# Mutating an antibody Fv against a Paenibacillus conserved domain protein

Target, a conserved domain protein from an unclassified Paenibacillus: MRTEGSKAISASTEEANMVQSERPLMTLEETAEFLNLTEYQVKNIISSENALREQYGSEVGTLFPYIVVQHEIYVSKMGLISWLEDATRDRREY

Starting Fv: VH: QVQLVQSGAEVKKPGSSVKVSCKASGYTFKYFGIHWVRQAPGQGLEWIGWIRPGNDIIEYNEKFKGKATITADESTNTAYMELSSLRSEDTAVYYCARNLSSQILAYWGQGTLVTVSS VL: DIQMTQSPSTLSASVGDRVTITCRSSQSLAGISGNNYLEWYQQKPGKAPKLLIYKASNLRSGVPARFSGSGSGTEFTLTISSLQPDDFATYYCFQDYSTPYTFGQGTKVEVK

Structure prediction before any mutation:
Amino acid sequence: MRTEGSKAISASTEEANMVQSERPLMTLEETAEFLNLTEYQVKNIISSENALREQYGSEVGTLFPYIVVQHEIYVSKMGLISWLEDATRDRREY
Amino acid sequence: QVQLVQSGAEVKKPGSSVKVSCKASGYTFKYFGIHWVRQAPGQGLEWIGWIRPGNDIIEYNEKFKGKATITADESTNTAYMELSSLRSEDTAVYYCARNLSSQILAYWGQGTLVTVSS
Amino acid sequence: DIQMTQSPSTLSASVGDRVTITCRSSQSLAGISGNNYLEWYQQKPGKAPKLLIYKASNLRSGVPARFSGSGSGTEFTLTISSLQPDDFATYYCFQDYSTPYTFGQGTKVEVK
């Protein structure tokens, strides 16, 4: 069962919080919460798209927008918007 | 190397049907969509619809609903388009095309001429 | 349905000319990401279309650098900076912003 209320409170993040809007990167946990996925599912998207890019190069198009800093995954918030648009239009499956 | 090879030209009588095939090779079939596009003689290009093999997502141009039926067979890496109740105005070259990650039609079959005449 | 209108319908040109083809859409092709979902295709008689430009301004790998695309929203341009003999063909714009996806009516570039 999904429990939305507990996550919505975490930041008093109301969209009006301009400090929050200045964070261009999300942690893996924040990304999973934002997408309504598990961290494992986000990692699976990343690994699957890495394999596709290795095989198909630029034809894969917009990849899941992550970087790794000291072994931790971070996801570009702006890049995620572009990715979501392309991935849903493609009906991508993971 | 990506290749889309279509079935050969067809000559049909009005009222019959035709099924055009598009065999894909050089990539994993389920990862990219197959679109169908037609071109009547001396005319421009017209999008018919597309299928994403693997998850059975299909979208049609409303103009071709009831005329065209798009399917895919993952076991043979082949997409199909069937045209029913053929009329003379269905005479055209029919192309299949594979998209990239967006609906960008990067790879095209050679086209299949369907001629409908009495 | 999004209407795509190209101009001119026919263009006579000589090798070396700068050629400009315009495509107008009945509504904006810009997505939330800021991408413009418009492609340019080249077609020669008896052959399938060939992708030149995707997402309005991106040159497909292997397409000569004399081809470029520009524009956003509802107005888009394909430019050939110096026309070559291989460039006499018909050109189509195509929107993949929303279904049904639609082509412009085509622009034939022919020898002057």
């Amino acid at each position: 069962m999904r429990t939305e209320g507990s996550k919505a409170i975490s930041a008093s993040t109301e969209e009006a919080n301009m400090v929050q809007s200045e964070r261009p990167l999300m942690t893996l946990e924040e990304t999973a919460e934002f997408l309504n996925l598990t961290e494992y599912q986000v990692k699976n998207i990343i690994s699957s798209e890495n394999a596709l890019r290795e095989q198909y190069g630029s034809e894969v198009g917009t990849l899941f927008p992550y970087i790794v800093v000291q072994h931790e995954i971070y996801v570009s918030k702006m890049g995620l918007i572009s990715w979501l648009e392309d991935a849903t239009r493609d009906r991508r499956e993971y | 190397q990506v290749q889309l090879v279509q079935s050969g030209a067809e000559v049909k009588k009005p009222g019959s049907s035709v099924k055009v095939s598009c065999k894909a090779s050089g990539y994993t079939f389920k990862y990219f969509g197959i679109h169908w596009v037609r071109q009547a003689p001396g005319q421009g290009l017209e999008w018919i619809g597309w299928i994403r093999p693997g998850n059975d997502i299909i979208e049609y141009n409303e103009k071709f609903k009831g005329k065209a039926t798009i399917t895919a067979d993952e076991s043979t890496n082949t997409a199909y388009m069937e045209l029913s109740s053929l009329r003379s105005e269905d005479t055209a070259v029919y192309y299949c095309a594979r998209n990239l990650s967006s609906q960008i039609l990067a790879y095209w079959g050679q086209g299949t001429l369907v001629t409908v005449s009495s | 349905d999004i209407q795509m209108t190209q101009s001119p319908s026919t263009l006579s040109a000589s090798v070396g000319d700068r050629v400009t083809i315009t495509c107008r859409s009945s509504q904006s092709l810009a997505g939330i990401s800021g991408n413009n979902y418009l492609e340019w295709y080249q077609q020669k008689p008896g052959k399938a279309p060939k992708l030149l430009i995707y997402k309005a301004s991106n040159l497909r790998s292997g397409v000569p650098a004399r081809f470029s695309g520009s524009g956003s929203g509802t107005e888009f341009t394909l430019t050939i900076s110096s026309l070559q003999p291989d460039d006499f063909a018909t050109y189509y714009c195509f929107q993949d912003y929303s279904t049904p996806y639609t082509f412009g009516q085509g622009t034939k570039v022919e020898v002057k």

The site comprised helical residues, including Y56, E59, E85, D86, R89 and D90, and loop residues such as R91. VH lay against Y56, E59 and R91, while VL covered the stretch from S82 to R89.

Antibody residues are prefixed VH or VL and numbered sequentially along each chain; unprefixed residues belong to the target. All structures and outcomes here were computed, not measured. Each mutant was compared with the parent sequence, the best design up to that point.

## 1. VL S33L and VL D96L

With VL S33L and VL D96L in place, the target was predicted to be engaged about as well as by the parent sequence. In CDR-L1, leucine gave up serine's hydrogen bonds to E85 and packed against I81 and S82. In CDR-L3, leucine lost the salt bridge to R89 but kept the backbone hydrogen bond. New contacts elsewhere may have compensated. Neither mutation was retained.

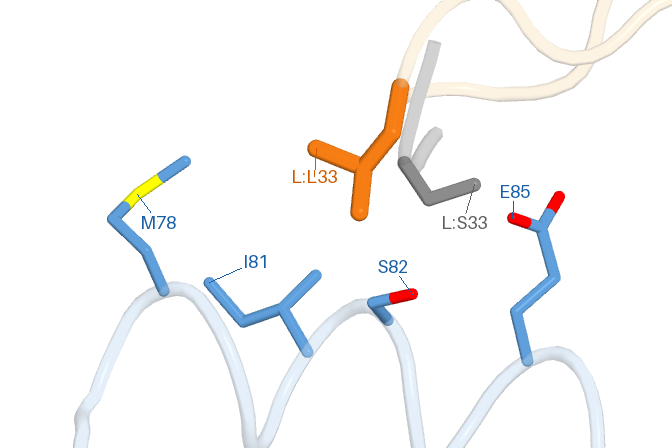
VL S33L near target M78, I81, S82 and E85, with the old side chain gray, the new one orange and target residues blue. Dashes in these pictures mark polar contacts in a single prediction; only those that persist from model to model count as bonds in the text.

## 2. VH R52K

VH R52K gave an improved binder in the prediction and was carried forward. Like arginine, this CDR-H2 lysine hydrogen-bonded to the backbone of D90 and R91, but it no longer packed against R91. Less crowding between positive side chains may have helped, as may new packing of VH Y31 on Y56 and VH F32 on E59.

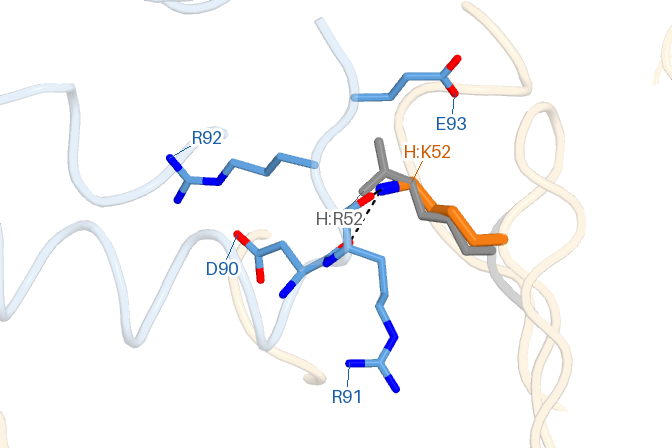
VH R52K near target D90, R91, R92 and E93.

## 3. VH S101R

The modelled grip of the VH S101R mutant tightened, and it became the parent sequence. This CDR-H3 serine had hydrogen-bonded to D90 and the E59 backbone. Arginine instead formed a salt bridge with E49, bonded to the V60 backbone and packed against V60 and R92. Its reach and charge apparently outweighed any repulsion from R92.

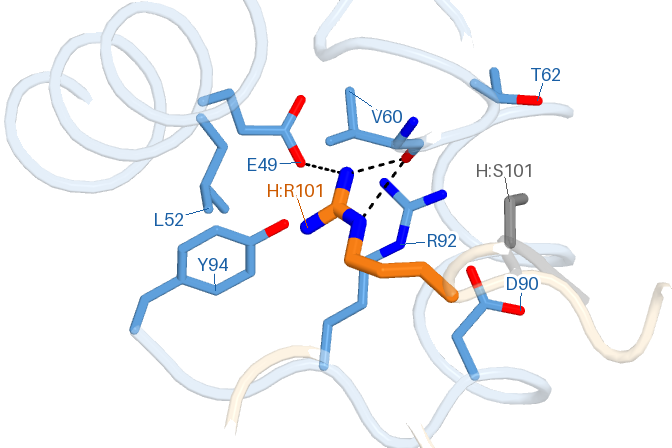
VH S101R near target E49, L52, V60, D90 and R92.

## 4. VH L100G

VH L100G was predicted to make a looser binder and was discarded. This CDR-H3 leucine had packed against E59, which glycine hardly reached. The neighbouring VH R101 also lost its salt bridge to E49, suggesting that leucine helped position the loop.

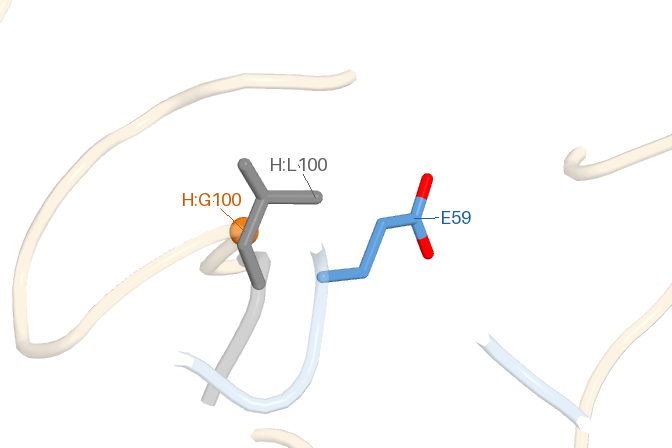
VH L100G near target E59.

## 5. VH S102G and VL I32T

For the mutant carrying VH S102G and VL I32T, computed association was disfavored, so both were dropped. Glycine in CDR-H3 gained a backbone hydrogen bond to D90, which serine had only grazed. Threonine in CDR-L1 kept the backbone bond to E85 and added a side-chain bond. However, VH R101 lost its bond to V60. Neither mutation could be blamed individually.

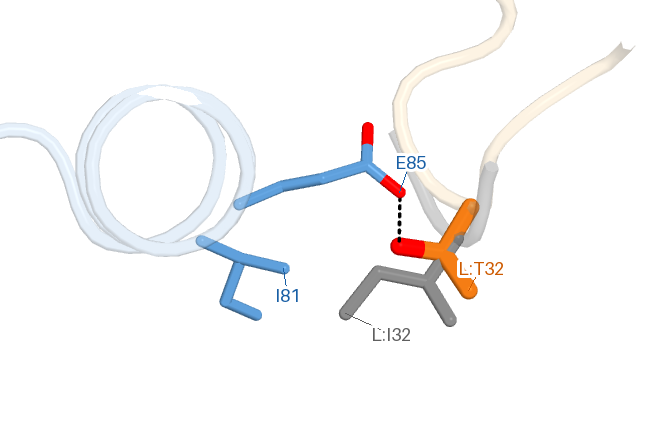
VL I32T near target I81 and E85.

## 6. VH Q103Y

The model suggested that VH Q103Y hindered recognition, and the parent sequence stood. Both glutamine and tyrosine at this CDR-H3 position hydrogen-bonded to the R89 backbone, and new bonds appeared elsewhere. The contacts did not explain the decline.

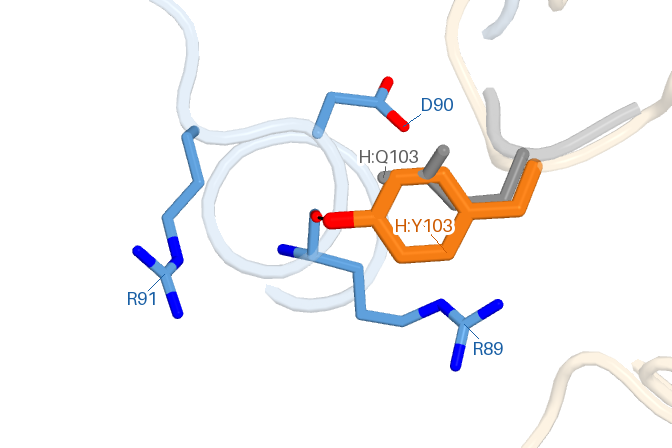
VH Q103Y near target R89, D90 and R91.

## 7. VL Y97D

With VL Y97D, predicted engagement roughly matched that of the parent sequence, which was kept. Aspartate in CDR-L3 preserved the backbone hydrogen bond to R89 and added a salt bridge. The cost of stripping water from the charges may have cancelled that gain.

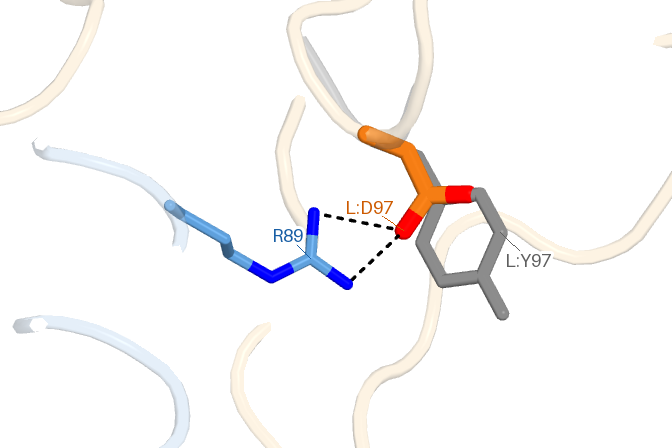
VL Y97D near target R89.

## 8. VL S33L

VL S33L alone gave an impaired binder in the model and was rejected. Leucine packed against M78 and S82 but again sacrificed serine's hydrogen bonds to E85. That loss probably mattered; in mutant 1, the accompanying mutation or the different parent sequence may have masked it.

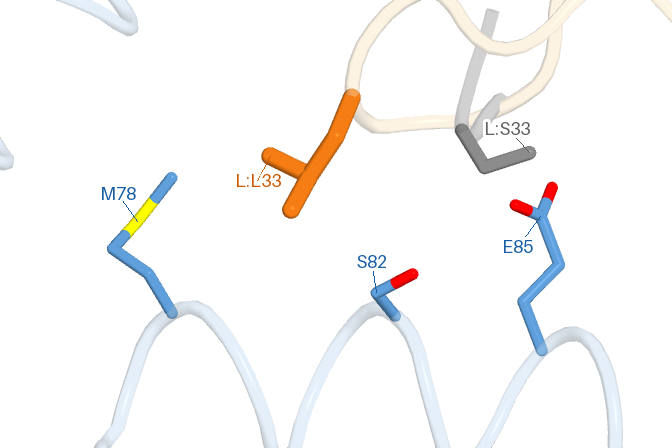
VL S33L near target M78, S82 and E85.

## 9. VH N55S and VL I32V

The computed grip of the mutant with VH N55S and VL I32V neither tightened nor loosened appreciably, and neither mutation was adopted. Serine in CDR-H2 lost asparagine's hydrogen bond to E93. Valine in CDR-L1 preserved the bond to E85, which came from the backbone and so plausibly tolerated a smaller side chain.

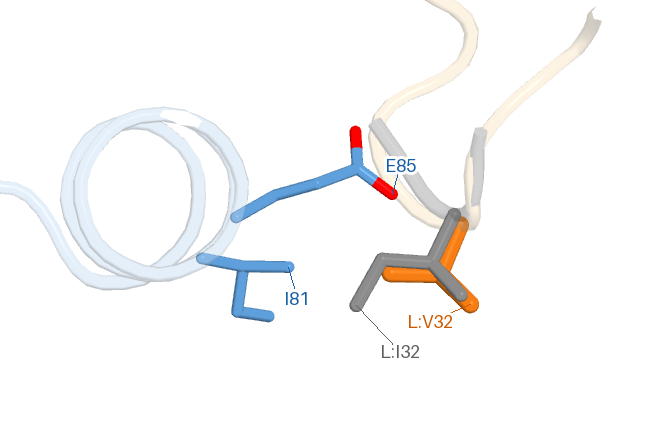
VL I32V near target I81 and E85.

## 10. VH T28F and VL G31N

VH T28F with VL G31N was expected to bind more loosely, and the pair was discarded. Phenylalanine in CDR-H1 packed against Q55 and kept the backbone bond to Y56, but lacked threonine's hydrogen-bonding hydroxyl. Asparagine in CDR-L1 bonded to and packed against E85, which glycine had scarcely met. Meanwhile, VL S33 lost its S82 packing and backbone bond to E85, and VH K52 its bond to R91. These losses may have outweighed the gains.

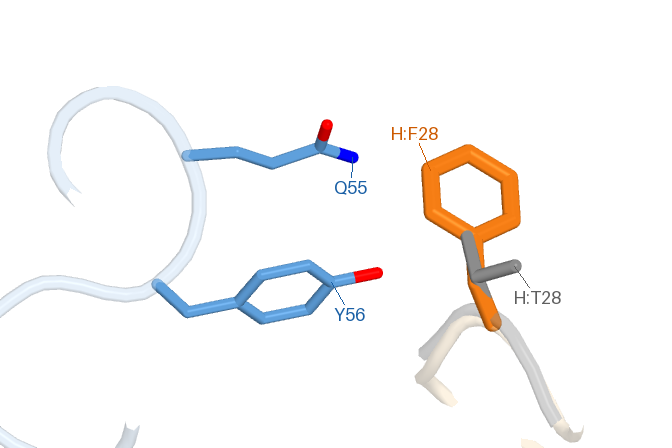
VH T28F near target Q55 and Y56.

## 11. VH R101L

For the VH R101L mutant, predicted association was disfavored, so arginine stayed. Leucine packed against L52 and V60, and its backbone bonded to R92, but the E49 salt bridge and V60 hydrogen bond disappeared. Since both serine and leucine fared worse than arginine, this position seemed to reward length combined with positive charge.

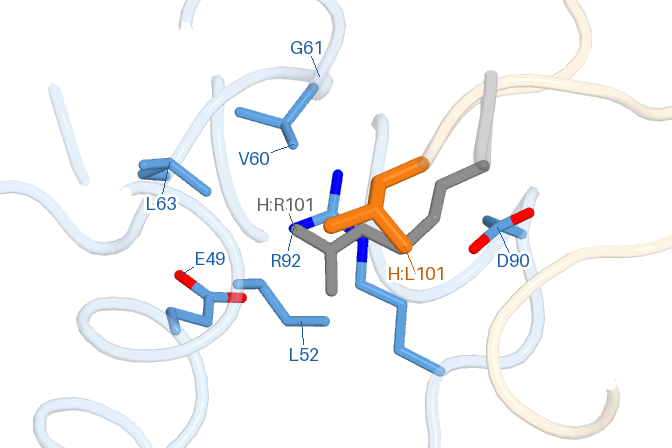
VH R101L near target E49, L52, V60 and R92.

## 12. VH Q103W and VL Y37N

The model suggested that VH Q103W with VL Y37N severely hindered recognition; neither was kept. Tryptophan traded glutamine's bond to the R89 backbone for packing against R89 and D90. In CDR-L1, tyrosine had bonded to E85 and D86 and packed against E85 and R89, whereas the shorter asparagine only bonded to R89. Lost polar contacts on both chains could have contributed.

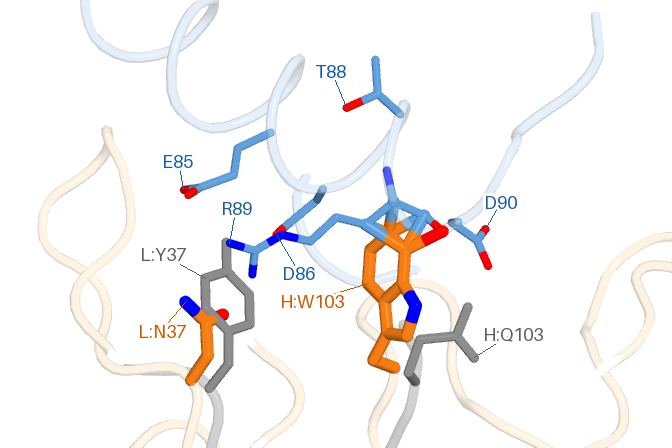
VL Y37N and VH Q103W near target E85, D86, R89 and D90.

## 13. VH L100H and VL N35Y

With VH L100H and VL N35Y in place, predicted engagement was far worse, and both were rejected. Histidine extended leucine's packing on E59 to Y56 and V60 and bonded to the E59 backbone. Tyrosine in CDR-L1, like asparagine, only brushed the target. Elsewhere, VH T28 and VH Y31 lost contacts with Y56, and VH Q103 its bond to R89. The rings may have displaced neighbouring loops, though their separate effects were unresolved.

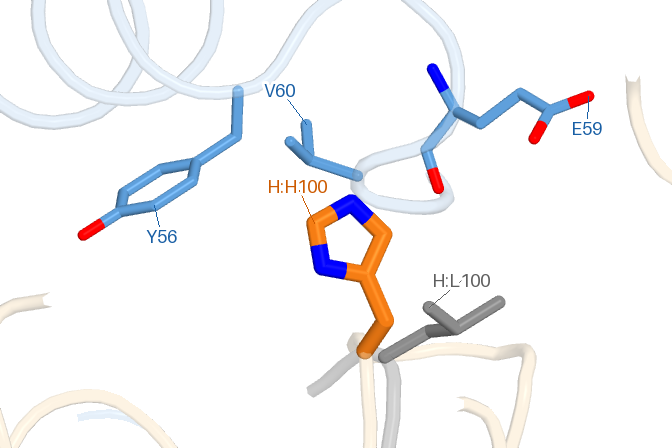
VH L100H near target Y56, E59 and V60.

## 14. VH Y31D and VL Y37R

VH Y31D with VL Y37R yielded a predicted improvement and became the parent sequence. Aspartate in CDR-H1 lost tyrosine's packing on L52, but still packed against Y56 and now hydrogen-bonded to it, while VH T28 lost its side-chain bond there. Arginine in CDR-L1 replaced hydrogen bonds to E85 and D86 with a salt bridge to D86, and maintained packing against R89 despite their like charges. VH R101 also gained packing on Y94. Both new side chains plausibly suited their partners, but neither was tested alone.

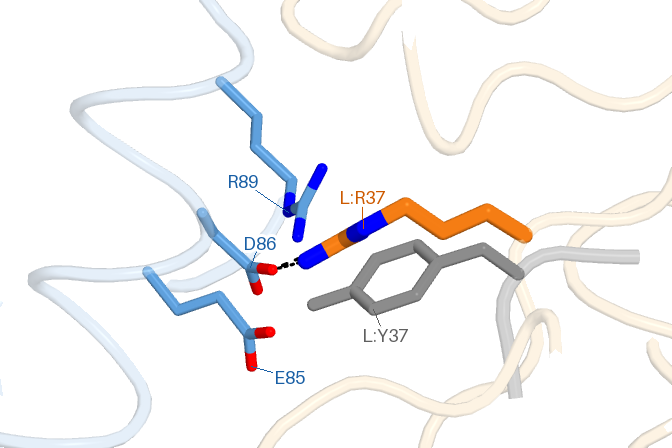
VL Y37R near target E85, D86 and R89.

## 15. VH G33L

The modelled grip of the VH G33L mutant loosened, so glycine remained. This CDR-H1 glycine had made no persistent target contact. Leucine packed against R91, but VH R101 lost hydrogen bonds to E59 and Y94, and VH N55 its packing on E93. The added bulk probably disturbed the adjacent loops.

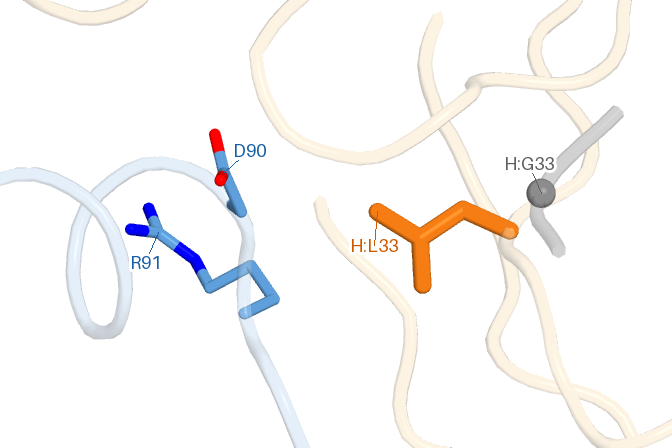
VH G33L near target D90 and R91.

## 16. VH G33L and VH I57E

VH G33L combined with VH I57E was also predicted to bind more loosely and was discarded. Glutamate in CDR-H2 preserved isoleucine's packing against R91 and added a salt bridge, while leucine merely grazed D90. VH R101 again lost its bond to E59, and VH N55 lost its contacts with E93. Leucine was the likelier cause, given its effect alone.

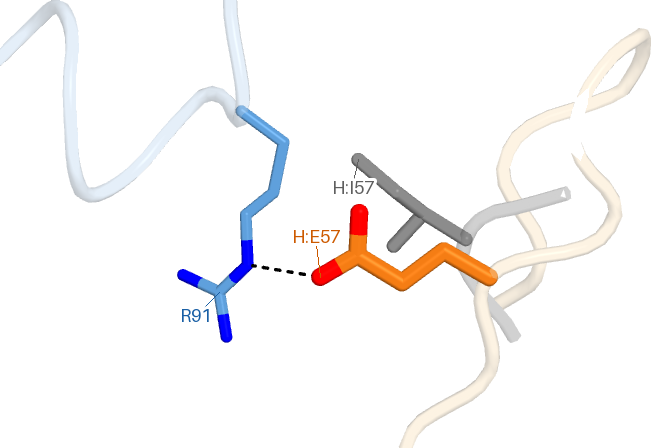
VH I57E near target R91.

## The final design and what the target wants

Mutant 14 was the best overall, carrying VH Y31D, VH R52K, VH S101R and VL Y37R. It was predicted to bind far better than the starting Fv, with moderate confidence in the modelled interface.

Final Fv: VH: QVQLVQSGAEVKKPGSSVKVSCKASGYTFKDFGIHWVRQAPGQGLEWIGWIKPGNDIIEYNEKFKGKATITADESTNTAYMELSSLRSEDTAVYYCARNLRSQILAYWGQGTLVTVSS VL: DIQMTQSPSTLSASVGDRVTITCRSSQSLAGISGNNRLEWYQQKPGKAPKLLIYKASNLRSGVPARFSGSGSGTEFTLTISSLQPDDFATYYCFQDYSTPYTFGQGTKVEVK

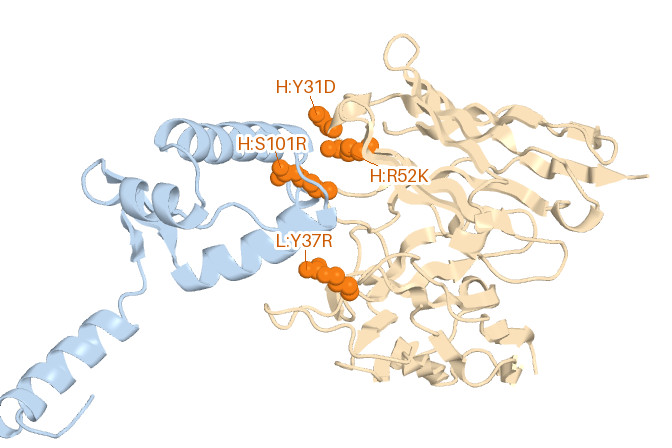
The whole final complex, with the target pale blue, the Fv pale orange and side chains that differ from the start as orange spheres.

The predictions favored long, positive side chains facing the target's acids: VH R101 at E49, VH R98 at E59 and, as part of a paired change, VL R37 at D86. They favored packing from VH L100 on E59, a small hydrogen-bonding serine at VL 33 beside E85, and lysine over arginine at VH 52. Y56 was held by the ring of VH F32 and the polar VH T28 and VH D31. R91 was met by packing from VH W50 and VH I57 and a salt bridge from VH E59. Those unmutated contacts persisted, but not all were tested.

The predictions disfavored leucine at VH 33, VH 101 or VL 33, glycine at VH 100, and tyrosine in place of VH Q103. The other ring substitutions, at VH 28, VH 100, VH 103 and VL 35, appeared only in unsuccessful pairs. An added contact was most promising when it left the neighbouring loops' hold on the target largely intact.